# Side-chain replacements in an antibody against a DUF493 protein

The target was a DUF493 domain-containing protein from Ignavibacteriales: MILDENSKRPEIEYPCNWDYKIIGTDVSEMVKVIEEAVGDLTYEITPSNISKKGNYFSLNLTVFVPSEIVRDIIFQKVSASSFVKIVF

The starting binder was an antibody Fv: VH: QVQLVQSGAEVKKPGASVKVSCKASGYNIIKHFMHWVRQAPGQGLEWMGYIRPDNGDTKYAQNFQDRVTMTRDTSISTAYMELSRLRSDDTAVYYCARLDSRRRRGTAFAYWGQGTTVTVSS VL: DIVMSQSPSSLSASVGDRVTITCKSSQSPDYAQYLRASLAWYQQKPGKSPKLLIYWASNLASGVPDRFSGSGSGTDFTLTISSLQPEDFATYYCQQSINTVTFGQGTKLEIK

Structure prediction before any mutation:
């Protein structure tokens, strides 16, 4: 989501595809967390970047979300895992 | 039932362009990326790139970057791949393909079109 | 560019035989977790589209007989067919999808 300097933001129409980038320490555990968070929703996961400075892995996640509430719940669930360091 | 149905065989001369269509049914095309893969006669599979049908964004394999254009028309659930400046070594079967977004299968192609034969001959 | 090298390029075998096909990635071992997460195997018969057999290196796709199995770690992976059936004579491809998608050159399995 992109916000302007006045905290105004464009209205997002749902349902829509939403993209997350997930950085963590174990690809298998990160995928498990993602699958639990998305439930029955349509999603795609692709490896995106290769980290050369340690044990961090990055996954791109696209989810077809029905609402902002569901979008934010997925963010919260994925972020809560100890295998996940950053979600954006 | 997910189904990907492609346009029919094409014969082209070197220097021409070809546009292959892939009509999706059984799902909403905007939910999934559409990939394109080709196979020259007697050769292996070669990934060409993908399109995101929801917004039109693309990623192309390096070999095709300057010659391929992928588009879509969501109103008729159809993706397109156009290859320009055709050469004889572009003779191949061209496939559209889609990931399965369930149970980790979202990293592998579970659904394929039937293929479109493109022959480029002098 | 990542290369997926399959071995052998072709193989003759009889119904009932056990067959093993290998796939090696030119990717650095540092990316082994990405490789495993993206490693898939496909079967293709002449004139037909590829059919997914294995995903995540070792998970059997829906509707695929359990005589097919996948294994491997690091940069080296294998597809095993425990007892060949007449319908298994085909070409087999491995695939990785780190950043871009790369297929192995294929292994043609023929009847002896």
């Amino acid at each position: 989501m992109i916000l302007d300097e006045n905290s105004k933001r464009p209205e997002i129409e749902y349902p829509c595809n939403w993209d997350y980038k997930i950085i963590g320490t174990d690809v298998s555990e990160m995928v498990k967390v993602i699958e639990e968070a998305v439930g029955d929703l349509t999603y795609e996961i692709t490896p995106s970047n290769i980290s050369k400075k340690g044990n961090y892995f990055s996954l791109n996640l696209t989810v077809f979300v029905p609402s902002e509430i569901v979008r934010d719940i997925i963010f919260q669930k994925v972020s809560a895992s100890s295998f996940v360091k950053i979600v954006f | 039932q997910v189904q990907l149905v492609q346009s029919g065989a094409e014969v082209k001369k070197p220097g021409a362009s070809v546009k292959v269509s892939c009509k999706a049914s059984g799902y909403n095309i905007i939910k999934h990326f559409m990939h394109w893969v080709r196979q020259a006669p007697g050769q292996g599979l070669e990934w060409m790139g993908y399109i995101r049908p929801d917004n039109g964004d693309t990623k192309y394999a390096q070999n095709f970057q300057d010659r391929v254009t992928m588009t879509r028309d969501t109103s008729i659930s159809t993706a397109y791949m156009e290859l320009s400046r055709l050469r004889s070594d572009d003779t191949a079967v061209y496939y559209c393909a889609r990931l399965d977004s369930r149970r980790r299968r979202g990293t592998a192609f579970a659904y394929w079109g039937q293929g479109t034969t493109v022959t480029v001959s002098s | 560019d990542i290369v997926m090298s399959q071995s052998p390029s072709s193989l003759s075998a009889s119904v009932g035989d056990r067959v093993t096909i290998t796939c090696k990635s030119s990717q650095s071992p540092d990316y082994a977790q990405y490789l495993r997460a993206s490693l898939a195997w496909y079967q293709q018969k002449p004139g037909k589209s590829p059919k997914l057999l294995i995903y995540w290196a070792s998970n059997l796709a829906s509707g695929v007989p359990d005589r097919f199995s996948g294994s491997g770690s690091g940069t080296d992976f294998t597809l095993t067919i425990s007892s060949l059936q007449p319908e298994d004579f085909a070409t087999y491809y491995c695939q990785q999808s780190i950043n871009t998608v790369t297929f192995g050159q294929g292994t043609k399995l023929e009847i002896k």

The site centred on target strand residues Y43 to I50, with neighbouring strands supplying N17, D19, F57 and F64, and a helix supplying V27, S28, V31 and E35. Broadly, the heavy chain faced target N17, D19 and T42 to E44, while the light chain faced V27, P47 to I50 and F57.

Numbering is sequential along each chain and follows no antibody scheme. All structures and outcomes here were predicted by a model, so real binding may differ.

## Round 1: heavy-chain D54->A / light-chain Q27->M

This pair came out behind the starting design in the prediction. Heavy-chain D54, in CDR-H2, had hydrogen-bonded to target N17, while light-chain Q27, in CDR-L1, only grazed target I50. Alanine cannot make that side-chain bond, but the variant could not be placed reliably on the target, and neither replacement could be blamed alone. Both were dropped.

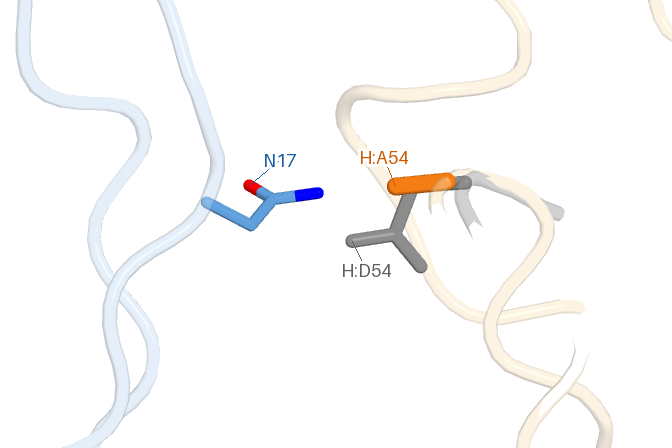
Heavy-chain D54->A beside target N17, with the old side chain in gray, the new one in orange and the target in blue. The close-ups each come from a single predicted structure, whose polar contacts are dashed; the text follows the consensus of the predictions, so the two can differ.

## Round 2: light-chain Q33->T

Threonine also fell behind the start. In CDR-L1, Q33 had hydrogen-bonded to the backbone of target V27 and rested against V27 and F57. The shorter, branched threonine may have lacked the reach for that bond, although its modelled position was too uncertain to tell.

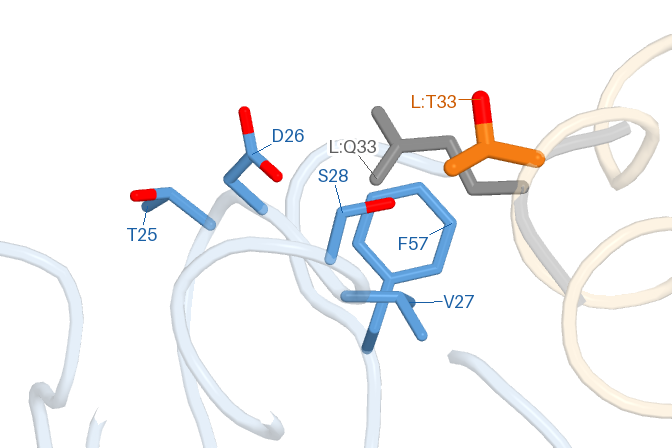
Light-chain Q33->T with target T25 to S28 and F57.

## Round 3: heavy-chain L99->V / light-chain S97->Y

The prediction put this pair far ahead of the start. In CDR-H3, valine settled against target E44, which leucine had only brushed. In CDR-L3, serine's marginal contact with target P47 gave way to a tyrosine lying against target T46. Light-chain Y34 also gained a hydrogen bond to the backbone of target S48.

A closer fit along the strand probably helped, though the credit could not be divided. Both replacements were carried forward in the best design so far.

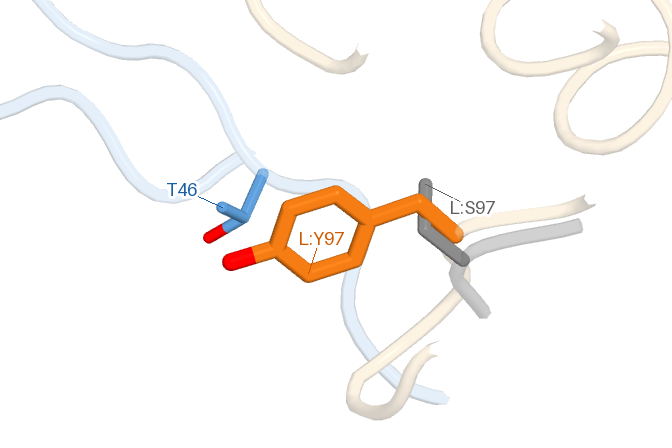
Light-chain S97->Y beside target T46.

## Round 4: heavy-chain D54->G / R102->G

The two glycines came out about level with the best design so far and were not kept. Position 54 lost its hydrogen bond to target N17. In CDR-H3, position 102 traded a bond to the backbone of target D40 for one from its own backbone to target Y43. Heavy-chain S101 lost its hold on Y43, while light-chain I98 gained contact with target P47. Gains may have offset losses, and the D54 bond appeared dispensable in this combination.

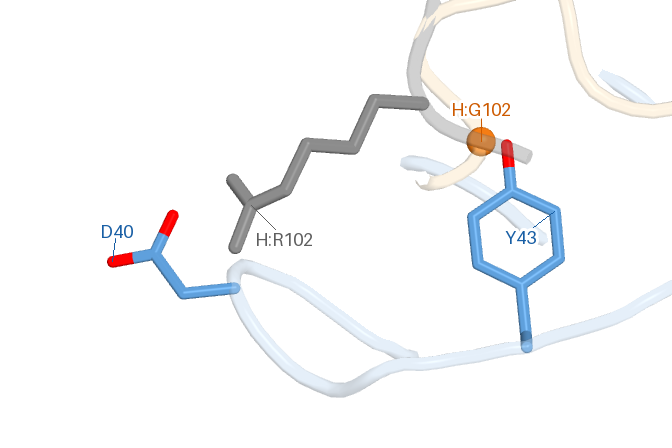
Heavy-chain R102->G with target D40 and Y43.

## Round 5: heavy-chain R52->Y

This replacement landed far behind the best design so far. R52, in CDR-H2, had formed a salt bridge with target D19, and the tyrosine variant had no dependable placement. A neutral ring cannot supply the positive charge that complements aspartate, which was the likely cost.

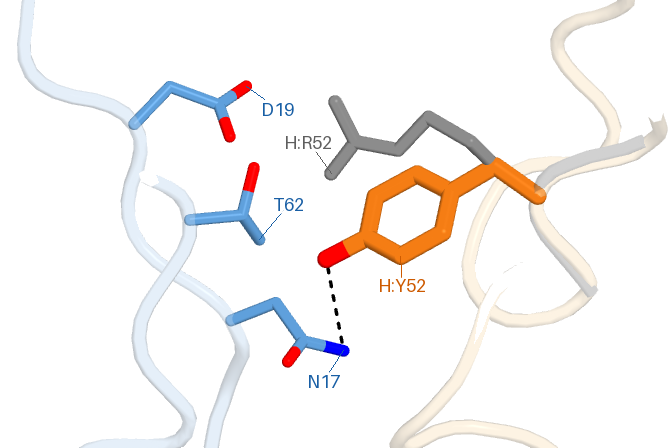
Heavy-chain R52->Y with target N17, D19 and T62.

## Round 6: light-chain Y31->E

Glutamate came out behind in the prediction. The CDR-L1 tyrosine had lain against target N49 and I50, whereas glutamate kept only a glancing contact with N49. A charged carboxylate was probably a poor substitute for a broad ring beside the nonpolar I50.

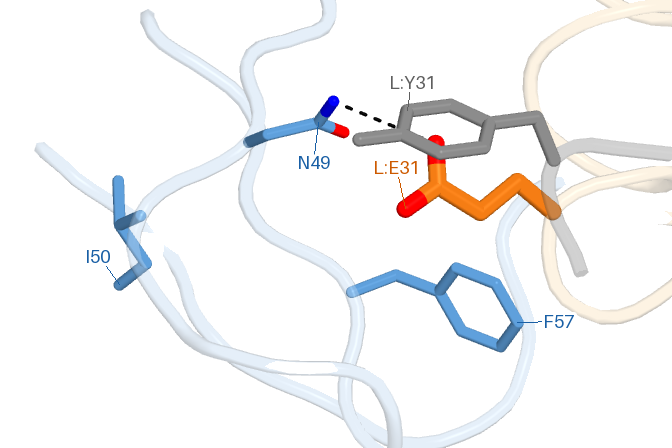
Light-chain Y31->E with target N49, I50 and F57.

## Round 7: light-chain Y31->R / Q33->R

With two arginines in CDR-L1, the variant fell far behind the best design so far. It gave up both the ring against target N49 and I50 and the glutamine bonded to target V27, and no trustworthy arrangement of the complex emerged. Long, charged side chains may have suited this partly nonpolar patch poorly, but their separate effects were unknown.

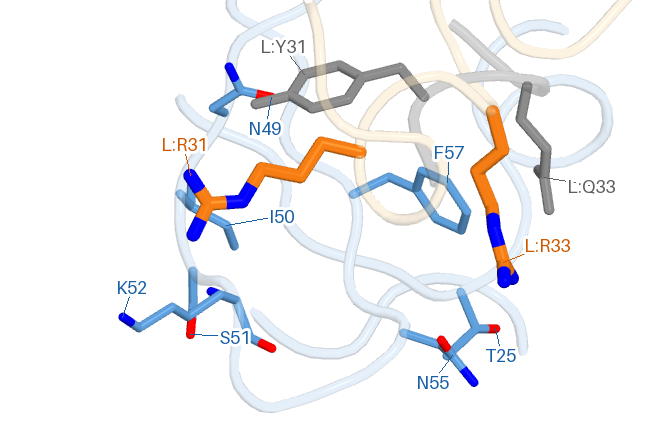
Light-chain Y31->R / Q33->R with target residues including T25, N49, I50 and F57.

## Round 8: heavy-chain G106->S

Serine moved the design far ahead in the prediction. Glycine at this CDR-H3 position had scarcely reached target I45, while serine sat against it. The small side chain plausibly filled a gap beside the strand, and it may also have limited the loop's flexibility. S106 joined heavy-chain V99 and light-chain Y97 in the best design so far.

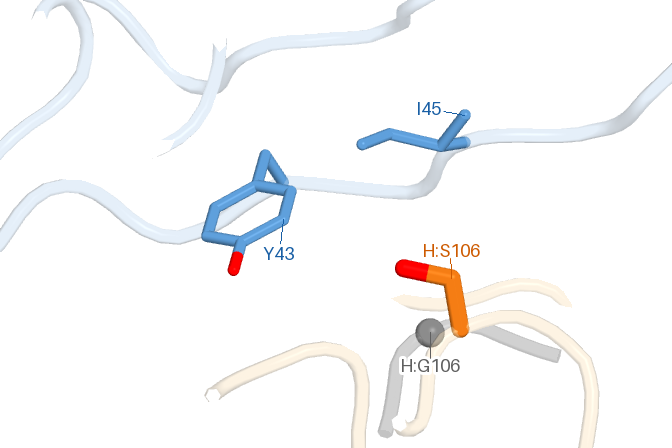
Heavy-chain G106->S with target Y43 and I45.

## Round 9: heavy-chain V99->I / S101->L

These CDR-H3 replacements finished far behind the best design so far. In that design, V99 lay just within reach of target E44, and S101 nestled against target Y43 and hydrogen-bonded to its backbone. The variant's position on the target was uncertain. Both new side chains were larger and leucine has no hydroxyl, so crowding or the missing bond could have been responsible.

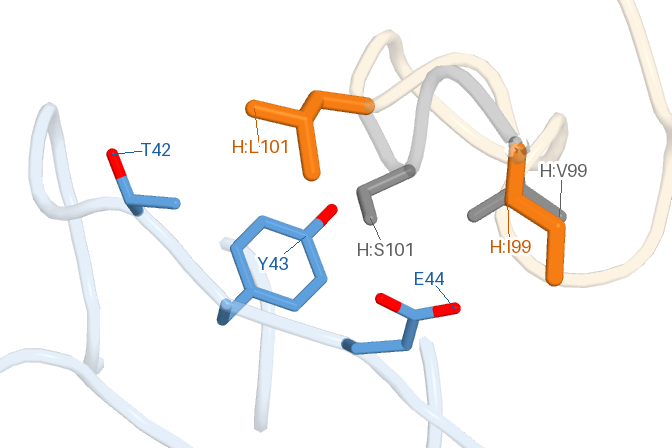
Heavy-chain V99->I / S101->L with target T42, Y43 and E44.

## Round 10: light-chain Q33->M

The prediction placed methionine far behind. It preserved glutamine's contacts with target V27 and F57 and added one with D26, but lost the hydrogen bond to the V27 backbone. Together with the threonine result, this suggested that the position needed a polar group at the proper distance, and that extra surface contact could not compensate.

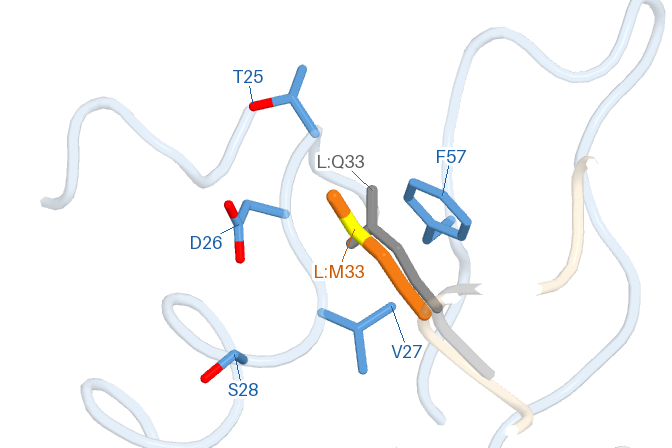
Light-chain Q33->M with target T25 to S28 and F57.

## Round 11: light-chain Y34->L

Leucine came out ahead and was carried forward. The CDR-L1 tyrosine had touched target V27, P47, S48, N49 and F57 and hydrogen-bonded to the backbones of S48 and S58. Leucine gave up those bonds and the S48 contact but retained the rest.

Nearby, light-chain Y31 gained a hydrogen bond to target N49 as light-chain N99 lost one. Light-chain I98 met target P47, and heavy-chain F33 met target T62. A compact nonpolar side chain may have suited the valine, proline and phenylalanine around it while letting the interface resettle.

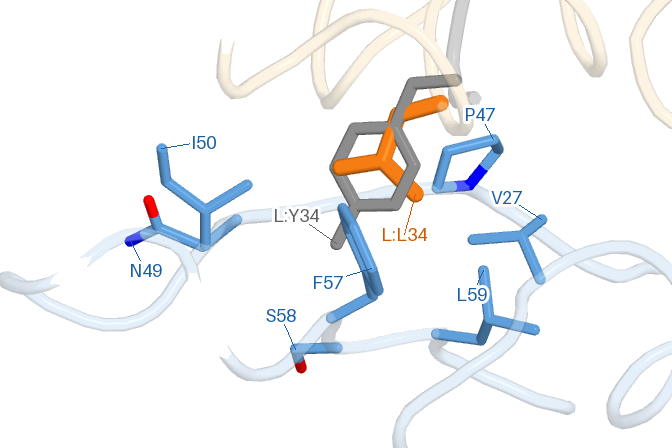
Light-chain Y34->L with target residues including V27, P47, N49 and F57.

## Round 12: heavy-chain S101->R / light-chain S38->M

This variant trailed far behind the best design so far. Arginine bonded to the backbone of target D40, abandoning serine's contacts with Y43, while methionine in CDR-L1 made fuller contact with target P47. Heavy-chain R103 gained contact with target E35, but heavy-chain R102 lost its bonds to target G39 and D40, and heavy-chain H32 no longer pressed against target E44. The long arginine may have disturbed its neighbours, though it was not tested alone.

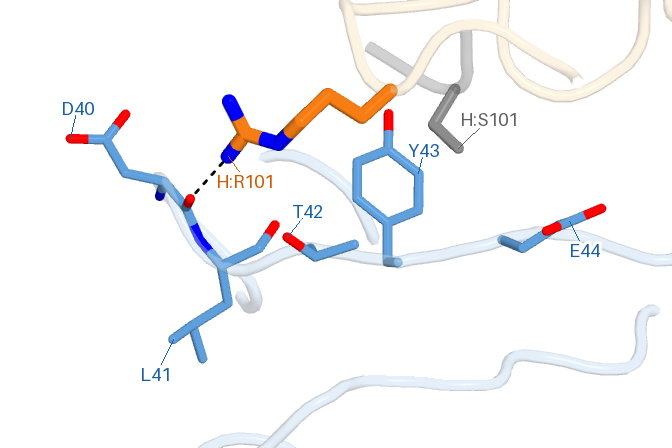
Heavy-chain S101->R with target D40 to E44.

## Round 13: heavy-chain V99->Y

Tyrosine ended up behind valine in the prediction. Both leaned on target E44, but with tyrosine, heavy-chain H32 lost its close fit against E44 and heavy-chain R102 lost its bonds to the backbones of target G39 and D40. The ring's bulk seemed to carry a cost for the surrounding residues.

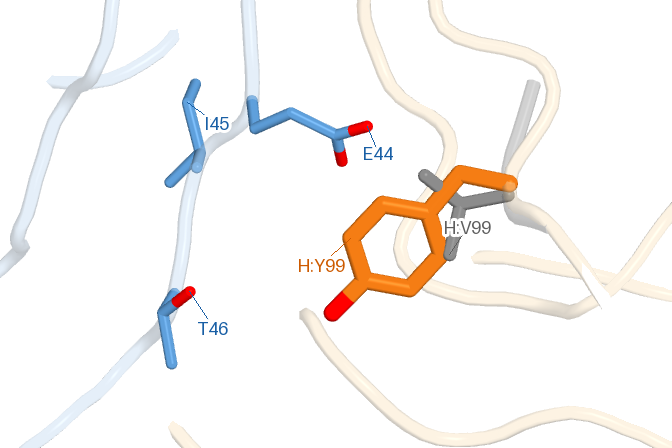
Heavy-chain V99->Y with target E44, I45 and T46.

## Round 14: light-chain Y97->F

Phenylalanine roughly tied with the best design so far, and tyrosine stayed. Either ring lay against target T46. Since the two differ only by a hydroxyl, that group appeared to contribute little here.

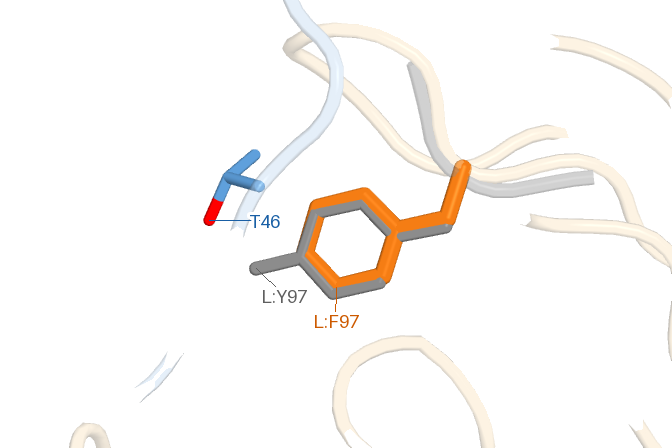
Light-chain Y97->F beside target T46.

## Round 15: heavy-chain R102->G / light-chain N99->G

The prediction was essentially unchanged, and neither glycine was kept. Heavy-chain position 102 exchanged bonds to the backbone of target G39, D40 and L41 for a bond from its own backbone to Y43. Light-chain position 99, in CDR-L3, lost target S48 but kept its backbone-to-backbone bond with P47, which requires no side chain.

Elsewhere in the heavy chain, S101 let go of target Y43, S106 met target E44, and R103 swapped its bond to target E35 for simple contact. As in round 4, CDR-H3 seemed able to compensate by rearranging.

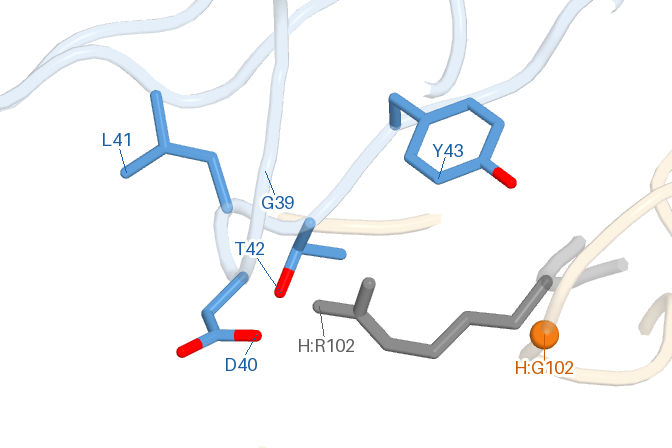
Heavy-chain R102->G with target G39 to Y43.

## Round 16: heavy-chain K31->R

Arginine came out about even with lysine, which was retained. At this CDR-H1 position both lay along target T42 and F64. Arginine added a hydrogen bond to T42, and the backbone of heavy-chain S101 gained one to target Y43. The contacts did not explain why these additions brought no advantage.

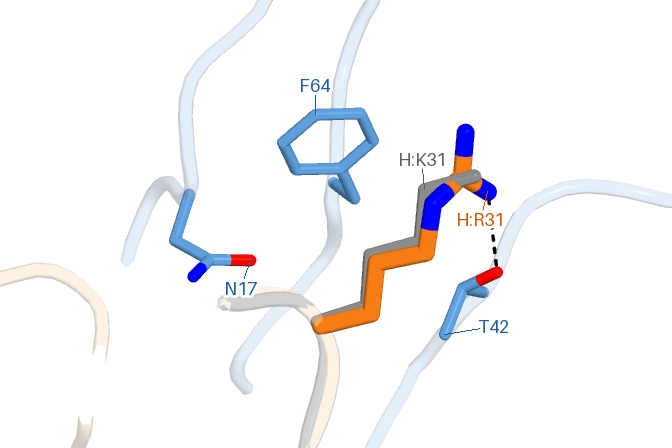
Heavy-chain K31->R with target N17, T42 and F64.

## Round 17: light-chain I98->M

Methionine fell behind the best design so far. The CDR-L3 isoleucine had fitted against target P47 and S48, whereas methionine only skimmed P47. Light-chain W56 gained contact with target V27, but target N49 lost its bond to light-chain Y31 and its contact with light-chain L34. Isoleucine's branched shape may have supported this corner better than a flexible chain did.

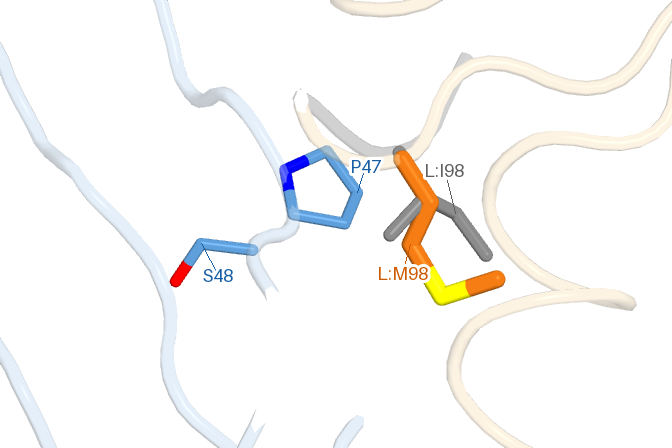
Light-chain I98->M with target P47 and S48.

## The best design overall

The design from round 11 ranked highest, far ahead of the start and with a confidently predicted interface. It carried heavy-chain L99->V / G106->S and light-chain Y34->L / S97->Y.

Its sequence was: VH: QVQLVQSGAEVKKPGASVKVSCKASGYNIIKHFMHWVRQAPGQGLEWMGYIRPDNGDTKYAQNFQDRVTMTRDTSISTAYMELSRLRSDDTAVYYCARVDSRRRRSTAFAYWGQGTTVTVSS VL: DIVMSQSPSSLSASVGDRVTITCKSSQSPDYAQLLRASLAWYQQKPGKSPKLLIYWASNLASGVPDRFSGSGSGTDFTLTISSLQPEDFATYYCQQYINTVTFGQGTKLEIK

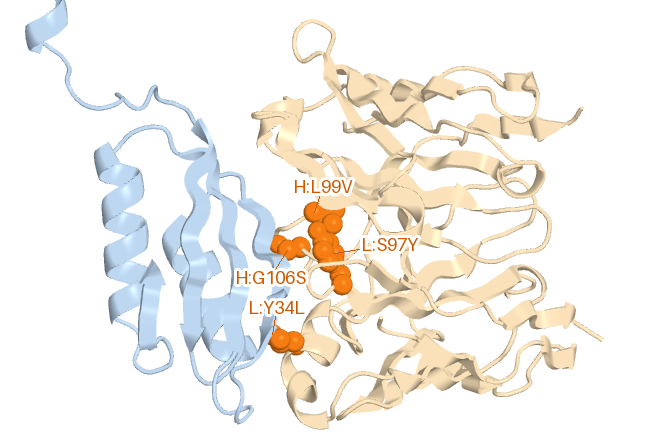
The whole final complex, with the target in pale blue, the binder in pale orange and side chains that differ from the start as orange spheres.

## What this target wants from a binder

Along the central strand, the predictions favored a close fit from modest heavy-chain side chains: V99 against target E44, S101 against Y43, and S106 against I45, with both serines bonding to the target backbone in the final model. Heavy-chain R52 supplied the preferred positive charge opposite target D19.

On the light chain, they favored glutamine at 33 to bond with the backbone of target V27, tyrosine at 31 against target N49 and I50, and branched nonpolar residues at 34 and 98 around target P47. Either tyrosine or phenylalanine served at 97, beside target T46.

Heavy-chain 31 accepted lysine or arginine, and glycine was tolerated at heavy-chain 54 and 102 and light-chain 99 in the pairs tried. The predictions argued against extra bulk around heavy-chain 99 and 101, charge at light-chain 31, and giving up either the amide of light-chain Q33 or the salt bridge to target D19.